The target is a sortase from a Chloroflexota bacterium.

Target sequence: MTVPDFGIDLPVVSSQLEVPGNPPSYPLCDVAQYLTSFSQPGEEGTVYIYGHAREGMLLRLLQESLQKNGAALLGARVEVDTSDGQTYVYLIDLVKRHARDFSIAEELAQGEEQVVLQTSEGPTGTVPKLQVGARLVETSPTPADRPPPKPKPTVCA

Starting nanobody, numbered sequentially: EVQLQASGGGFVQPGGSLRLSCAASGSIFRLGAMGWFRQAPGKEREFVSAIRTGGSGTSYYADSVKGRFTISRDNSKNTVYLQMNSLRAEDTATYYCAPNFPAALFPSDRYWGQGTQVTVSS

A model of the two together, with the target as the first chain:
């Protein structure tokens, strides 16, 4: 997953299904995590990806959200490469600060596709999250000069 | 506020069967997965089963219920079901349905209704 205009380039790993109400597992470093309980790229609905707000990860999304309510993020590309050789291109059309639920996905109209990028707005494990929503605009074959990622997730504090 | 109400609970003897059902709104059902959860008095809520609402409908089960419980869906009615067979006293709990989101991201009571009581007793 990339957000080229903001220097974000993270391999994406799957997240396990979890029991609501249990303590959360800490997000991994050096990867973004895809929620398998949401839609997949190419399906109607929301592709949901989350990661840390730290340098080399999603910190730039948080930093930009603090300036003019994230106005600079609007219209930027989000690209998701899938293992079947497709690249899904989305354009950011929503910056939802202080999010406390998944209503961004619930409010998506029937038949639409989006990706949501989520990161924390405060200390690790705090509830208000930044959600950046982007609508699907293009699907194309992944360029041959873009190798598959080799994710090296680490446990970090 | 979006609360989901499970139905179909009751009293049953050990070895008996019950079928639970849960109808959701289209917007909730389209989130991608629905789950069944249960909570016994004095215990934390635990995962029972989940089913993807898109694609082939892959199903998941907690180890304690594998082979005894079957989750299913009817996408035309935005409804999920839990067929519970070979019930044991340890299955006694209030059963809830909800979207199967990782709680890691948002601890939330917004989807939990009253649930439906299942009591397995001789």
């Amino acid at each position: 997953m990339t957000v080229p205009d903001f220097g974000i380039d993270l391999p994406v790993v799957s997240s396990q299904l979890e029991v609501p109400g249990n303590p959360p597992s800490y997000p991994l470093c050096d990867v973004a995590q895809y929620l398998t309980s949401f839609s997949q790229p190419g399906e109607e609905g929301t592709v949901y990806i989350y990661g840390h707000a730290r340098e080399g990860m999603l910190l730039r999304l948080l930093q930009e959200s603090l300036q003019k309510n994230g106005a600079a993020l609007l219209g930027a590309r989000v690209e998701v490469d899938t293992s079947d050789g497709q690249t899904y291109v989305y354009l950011i059309d929503l910056v939802k600060r202080h999010a406390r639920d998944f209503s961004i996905a619930e409010e998506l109209a029937q038949g639409e596709e989006q990706v949501v990028l989520q990161t924390s707005e405060g200390p690790t494990g705090t509830v208000p999250k930044l959600q950046v929503g982007a609508r699907l605009v293009e699907t194309s074959p992944t360029p041959a000069d873009r190798p598959p990622p080799k994710p090296k997730p680490t446990v970090c504090a | 506020e979006v609360q989901l109400q499970a139905s179909g609970g009751g009293f049953v003897q050990p070895g008996g069967s019950l079928r639970l059902s849960c109808a959701a709104s289209g917007s909730i059902f389209r989130l991608g997965a629905m789950g069944w959860f249960r909570q016994a008095p004095g215990k934390e809520r635990e995962f029972v089963s989940a089913i993807r609402t898109g694609g082939s409908g892959t199903s998941y089960y907690a180890d304690s219920v594998k082979g005894r419980f079957t989750i299913s869906r009817d996408n035309s009615k935005n409804t999920v079901y839990l067929q519970m067979n070979s019930l044991r006293a340890e299955d006694t709990a209030t059963y809830y349905c909800a979207p199967n989101f990782p709680a890691a991201l948002f601890p939330s009571d917004r989807y939990w209704g009253q649930g439906t009581q299942v009591t397995v007793s001789s």

Every structure and outcome here is computed, and none has been confirmed by experiment.

Would Leu105 to Tyr, in the binder's CDR3, change predicted binding?

Prediction: No, it is essentially unchanged. Leucine rests against the target's Leu35, Tyr50 and Phe102. Tyrosine keeps only Tyr50 but adds a hydrogen bond to it, apparently an even trade. The starting design remains the incumbent.

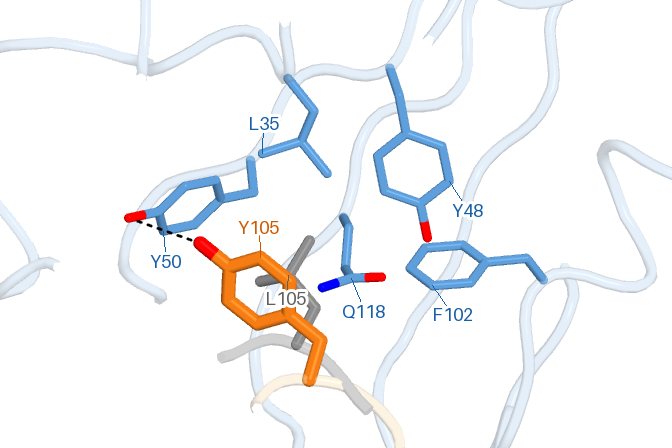
Leu105 to Tyr near target Leu35, Tyr50 and Phe102, with the old side chain gray, the new orange and the target blue. Only one of the repeated predictions is pictured each time, with dashes for its possible hydrogen bonds; the description keeps to bonds found in a majority of the models.

Would skipping Arg52 to Lys with Gly54 to Asn, both in CDR2, mean missing a better binder?

Prediction: Yes, this variant binds better and becomes the incumbent. Arginine hydrogen-bonds to the backbone of target Thr36 and Phe38 and forms a salt bridge with target Glu43. Lysine gives up the bridge but adds the Ser37 backbone. Asn54 hydrogen-bonds to target Ser39, where glycine had no steady contact. Either edit could be responsible.

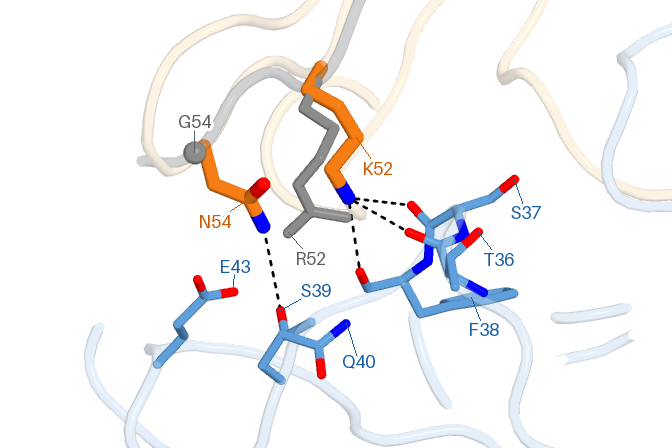
Arg52 to Lys and Gly54 to Asn beside target Thr36 to Gln40 and Glu43.

Does Pro107 to Lys with Arg110 to Ser, both in CDR3, weaken or strengthen the modelled grip?

Prediction: It weakens it greatly, leaving no reliable binding pose. In the incumbent, Pro107 grazes target Val127 and Arg110 forms a salt bridge with target Glu106. Serine cannot replace that charge, and losing proline may loosen the loop, but the effects cannot be separated.

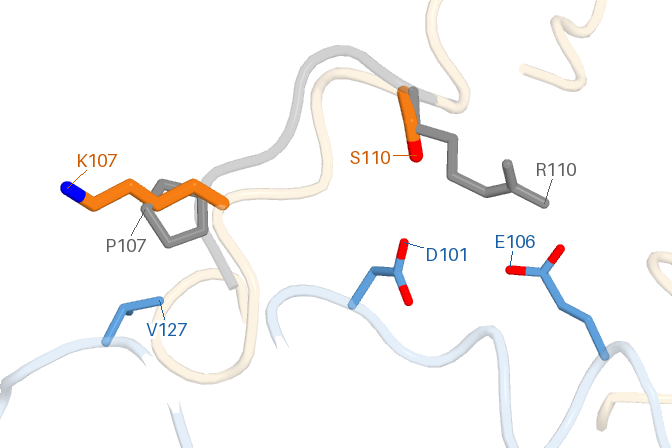
Pro107 to Lys and Arg110 to Ser, overlaid on the earlier pose near target Asp101, Glu106 and Val127.

Might Ala33 to Val, in CDR1, make this a weaker binder?

Prediction: Yes, a weaker one. Both residues lie against target Ser37, and valine also shows a backbone hydrogen bond to it. However, the binder's Lys52 loses its own bond to that serine, so the branched side chain may shift a closely fitted patch.

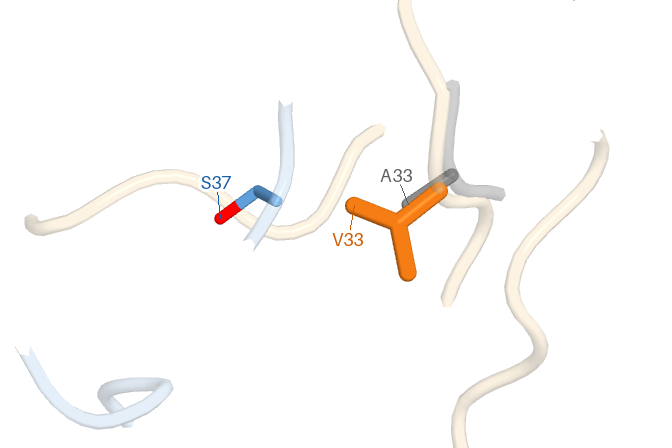
Ala33 to Val beside target Ser37.

Would Arg30 to Lys, in CDR1, leave the binder holding the target any differently?

Prediction: Yes, more weakly. Arginine leans on target Gln110, whereas lysine lies against target Glu106 and hydrogen-bonds to the backbone of Glu106 and Leu108. The charge is preserved and further contacts appear elsewhere, so the contacts do not readily explain the decline.

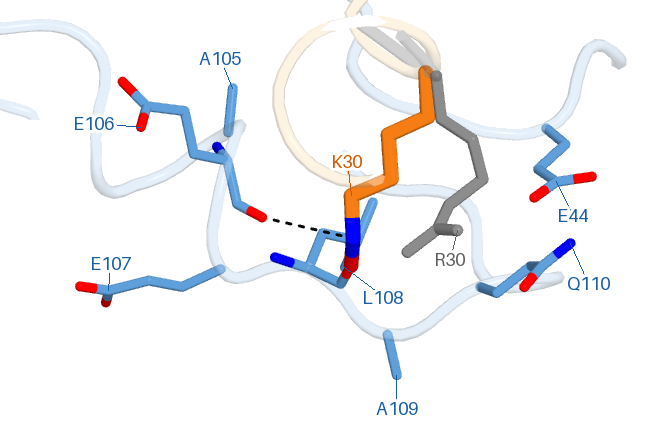
Arg30 to Lys near target Glu106, Leu108 and Gln110.

Would passing over Arg110 to Tyr, in CDR3, cost us a better binder?

Prediction: No, binding falls sharply, and the model cannot place this variant with confidence. Tyrosine is large and polar but uncharged, so it cannot reproduce arginine's salt bridge with target Glu106. This lone edit suggests that arginine matters here in its own right.

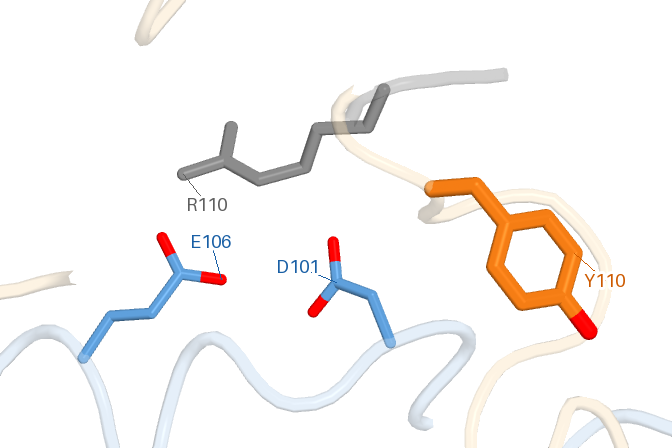
Arg110 to Tyr, overlaid on the earlier pose near target Asp101 and Glu106.

Is the modelled grip looser or tighter with Phe101 to Arg, in CDR3?

Prediction: Neither, it is about the same. Arginine lies against target Phe38 and Phe102, just as phenylalanine does. Its long chain and flat tip can both rest on aromatic rings, which may explain the tolerance. The incumbent stays.

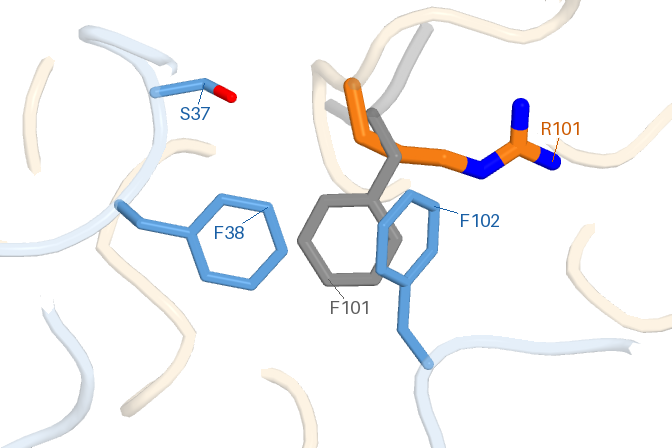
Phe101 to Arg near target Ser37, Phe38 and Phe102.

Do Ser27 to Glu and Leu31 to Asn, together in CDR1, make for a weaker binder?

Prediction: Yes, far weaker, with no dependable pose. Ser27 only brushes target Glu106, while Leu31 sits against the target's helical Ala105 and Glu106. Placing an acid near another acid could hurt, as could losing leucine's hydrophobic surface. This variant cannot tell us which.

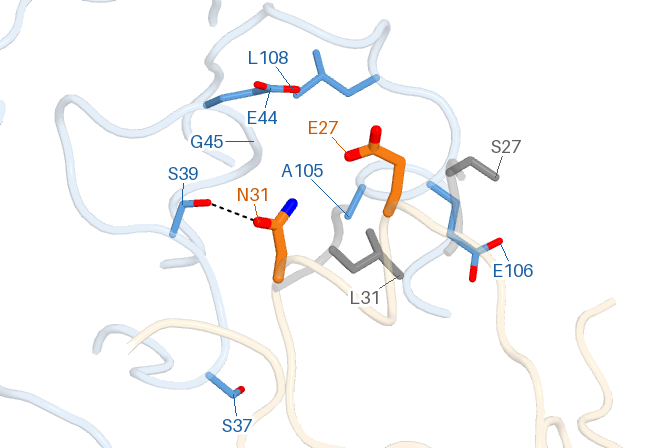
Ser27 to Glu and Leu31 to Asn near target Ala105 and Glu106.

Would Pro102 to Trp, in CDR3, make any difference to predicted binding?

Prediction: No, essentially none. Proline touches target Leu35, and the much larger tryptophan settles on target Phe102 instead. One hydrophobic contact seems to substitute for another, and the incumbent stays.

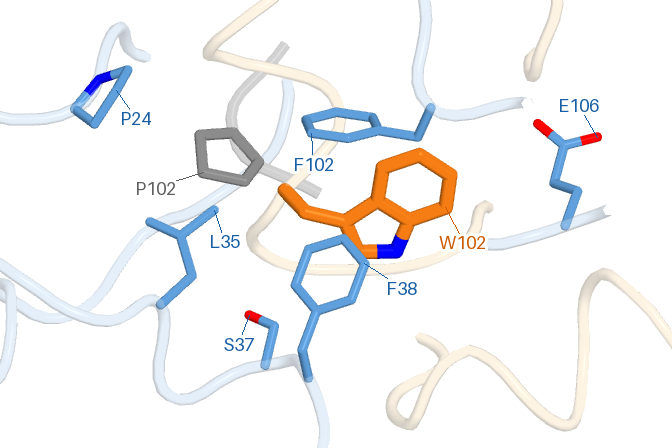
Pro102 to Trp near target Leu35 and Phe102.

If we leave out Asn100 to Pro, in CDR3, do we miss a better binder?

Prediction: Yes, it binds better and becomes the incumbent. Proline keeps asparagine's contact with target Pro20 and its backbone hydrogen bond to target Ser37. Elsewhere, the binder's Ala33 and Phe101 gain contacts with Ser37, and its Asn54 bonds to target Glu43. The ring may steady the loop in a shape that suits this surface.

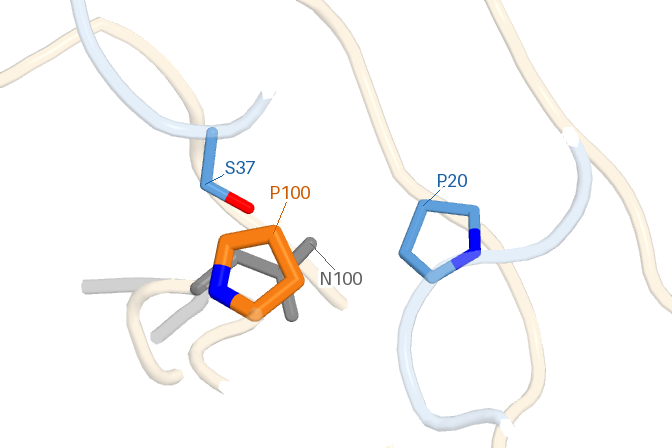
Asn100 to Pro near target Pro20 and Ser37.

Does Phe106 to Leu, in CDR3, loosen or tighten the modelled hold?

Prediction: It loosens it. Phenylalanine nestles among target Ala99 to Phe102, Gln118 and Lys129. Leucine retains only Phe102 from that group and picks up target Pro20, while the neighboring gains that came with Pro100 disappear. The smaller side chain probably fills this site less well.

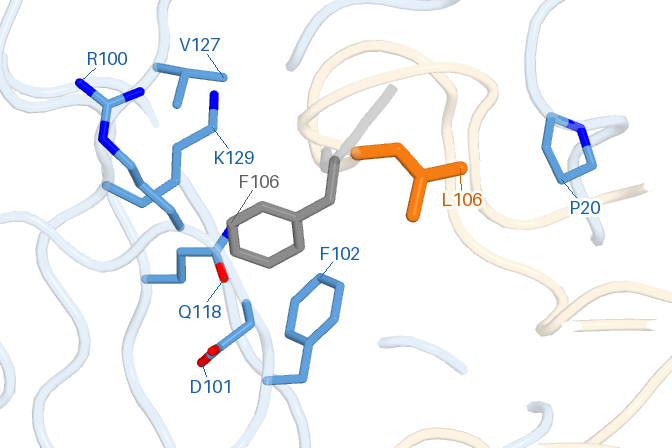
Phe106 to Leu near target Pro20, Arg100 to Phe102, Gln118 and Lys129.

Is the binder any weaker with Ala103 to Trp and Phe106 to Leu together in CDR3?

Prediction: No, it is about equivalent to the incumbent, which stays. Ala103 has no steady contact, but tryptophan reaches target Phe102, as does the binder's Tyr111. Leu106 now touches target Arg100 to Phe102. Since leucine alone is predicted to weaken binding, Trp103 appears to compensate, perhaps by restoring aromatic packing.

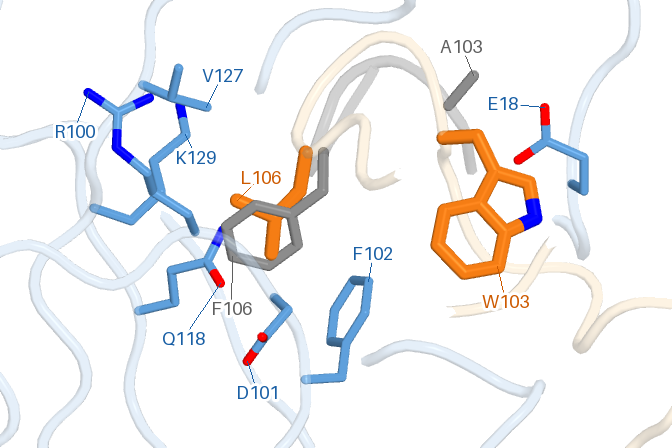
Ala103 to Trp and Phe106 to Leu near target Arg100, Asp101 and Phe102.

Would Lys52 to Phe, in CDR2, alter how well the binder holds on?

Prediction: Yes, it binds far more weakly and finds no convincing pose. Lysine donates hydrogen bonds to the backbone of target Thr36 and Phe38, as arginine did earlier. A phenyl ring cannot do this, and would probably leave those backbone oxygens without a partner.

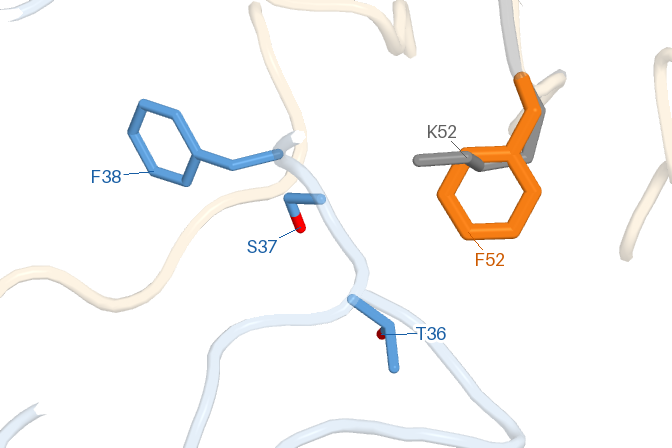
Lys52 to Phe, overlaid on the earlier pose beside target Thr36, Ser37 and Phe38.

Would setting aside Pro100 to Val with Leu105 to Lys, both in CDR3, lose us a better binder?

Prediction: No, binding drops steeply and the pose becomes uncertain. Pro100 meets target Pro20 and Ser37, while Leu105 lies among target Leu35, Tyr50 and Phe102. Valine may relax the loop, and lysine would bring a charge into a hydrophobic patch. Neither edit can be blamed alone.

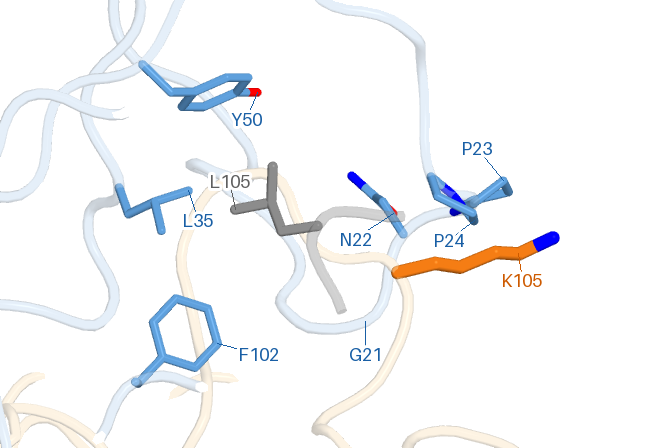
Leu105 to Lys, overlaid on the earlier pose near target Leu35, Tyr50 and Phe102.

Does Pro99 to Phe, in CDR3, weaken or strengthen the modelled grip?

Prediction: It strengthens it, and this variant becomes the incumbent. Proline has no steady target contact, whereas phenylalanine fits against target Ser37, Phe38 and Phe102. The binder's Phe101 gives up Ser37 and Phe38, so the new ring seems to take over that surface and suit it better.

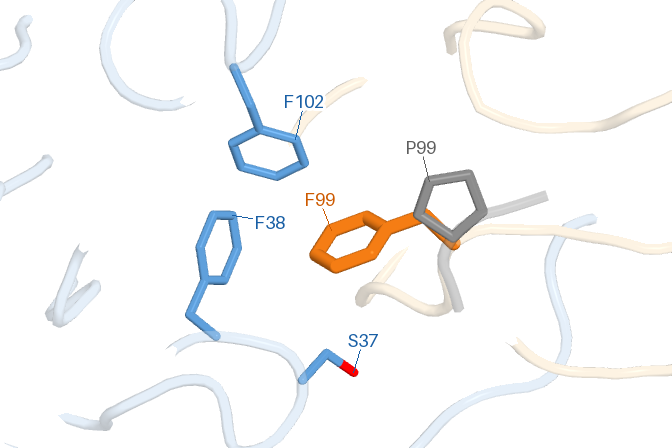
Pro99 to Phe near target Ser37, Phe38 and Phe102.

Could Pro100 to Ala, in CDR3, leave us with a weaker binder?

Prediction: Yes, it is weaker. Alanine keeps the backbone hydrogen bond to target Ser37 but loses the contact proline now makes with target Leu17. The binder's Lys52, Leu105 and Pro107 also shed contacts. Like the comparison with asparagine, this suggests that proline helps shape the loop.

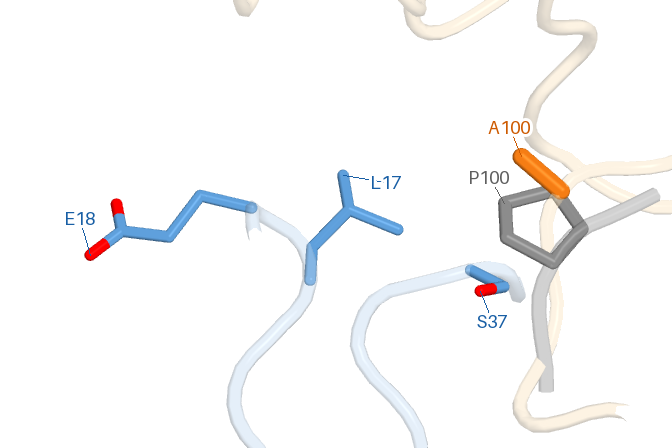
Pro100 to Ala near target Leu17, Glu18 and Ser37.

Would Gly32 to Asp in CDR1, with Arg110 to Met in CDR3, change predicted binding?

Prediction: Yes, it is much weaker, and no trustworthy pose emerges. Gly32 skims target Ser37, where aspartate might be crowded. Arg110 lies against target Asp101 and pairs with target Glu106, and methionine offers length without charge. That fits the other replacements of Arg110, though Asp32 may contribute.

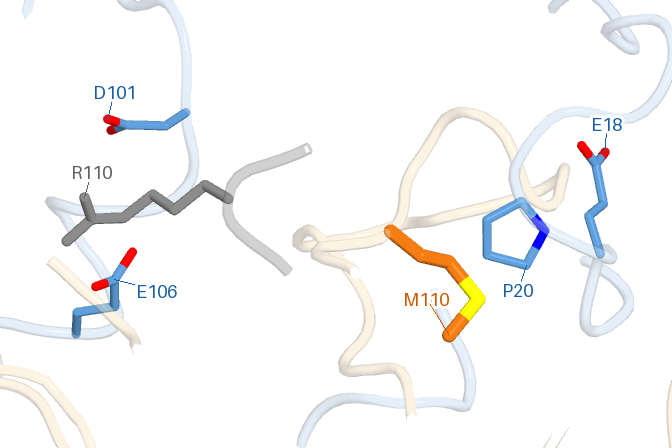
Arg110 to Met, overlaid on the earlier pose near target Asp101 and Glu106.

The best design overall carries Arg52 to Lys, Gly54 to Asn, Pro99 to Phe and Asn100 to Pro. It is predicted to bind far better than the starting nanobody, with a confidently modelled interface.

Final sequence: EVQLQASGGGFVQPGGSLRLSCAASGSIFRLGAMGWFRQAPGKEREFVSAIKTNGSGTSYYADSVKGRFTISRDNSKNTVYLQMNSLRAEDTATYYCAFPFPAALFPSDRYWGQGTQVTVSS

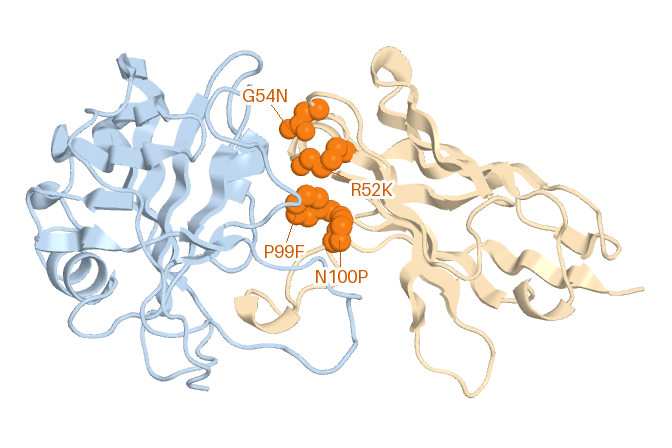
The final complex, with the target pale blue, the binder pale orange and the changed side chains as orange spheres.

So what does this sortase want from a binder? Along the target's Thr36 to Ser39 loop, the predictions favor hydrogen-bond donors, namely the binder's Lys52 and Asn54 as a pair, with a small Ala33 and a rigid Pro100 nearby. Around target Phe38, Tyr50 and Phe102, they favor aromatic or hydrophobic packing from the binder's Phe99, Leu105 and Phe106. At target Glu106, they favor the positive charge of the binder's Arg110, with Leu31 and Tyr111 alongside. Arginine is also preferred to lysine at binder position 30.

Binder positions 101 and 102 tolerate the substitutions tried, and 105 accepts tyrosine. The predictions argue against removing Arg110, putting phenylalanine at 52, enlarging Ala33 to valine, replacing Pro100, or shrinking Phe106 without compensation. New charges at binder positions 27, 32, 105 and 107 also deserve caution, although each was tried only alongside another edit.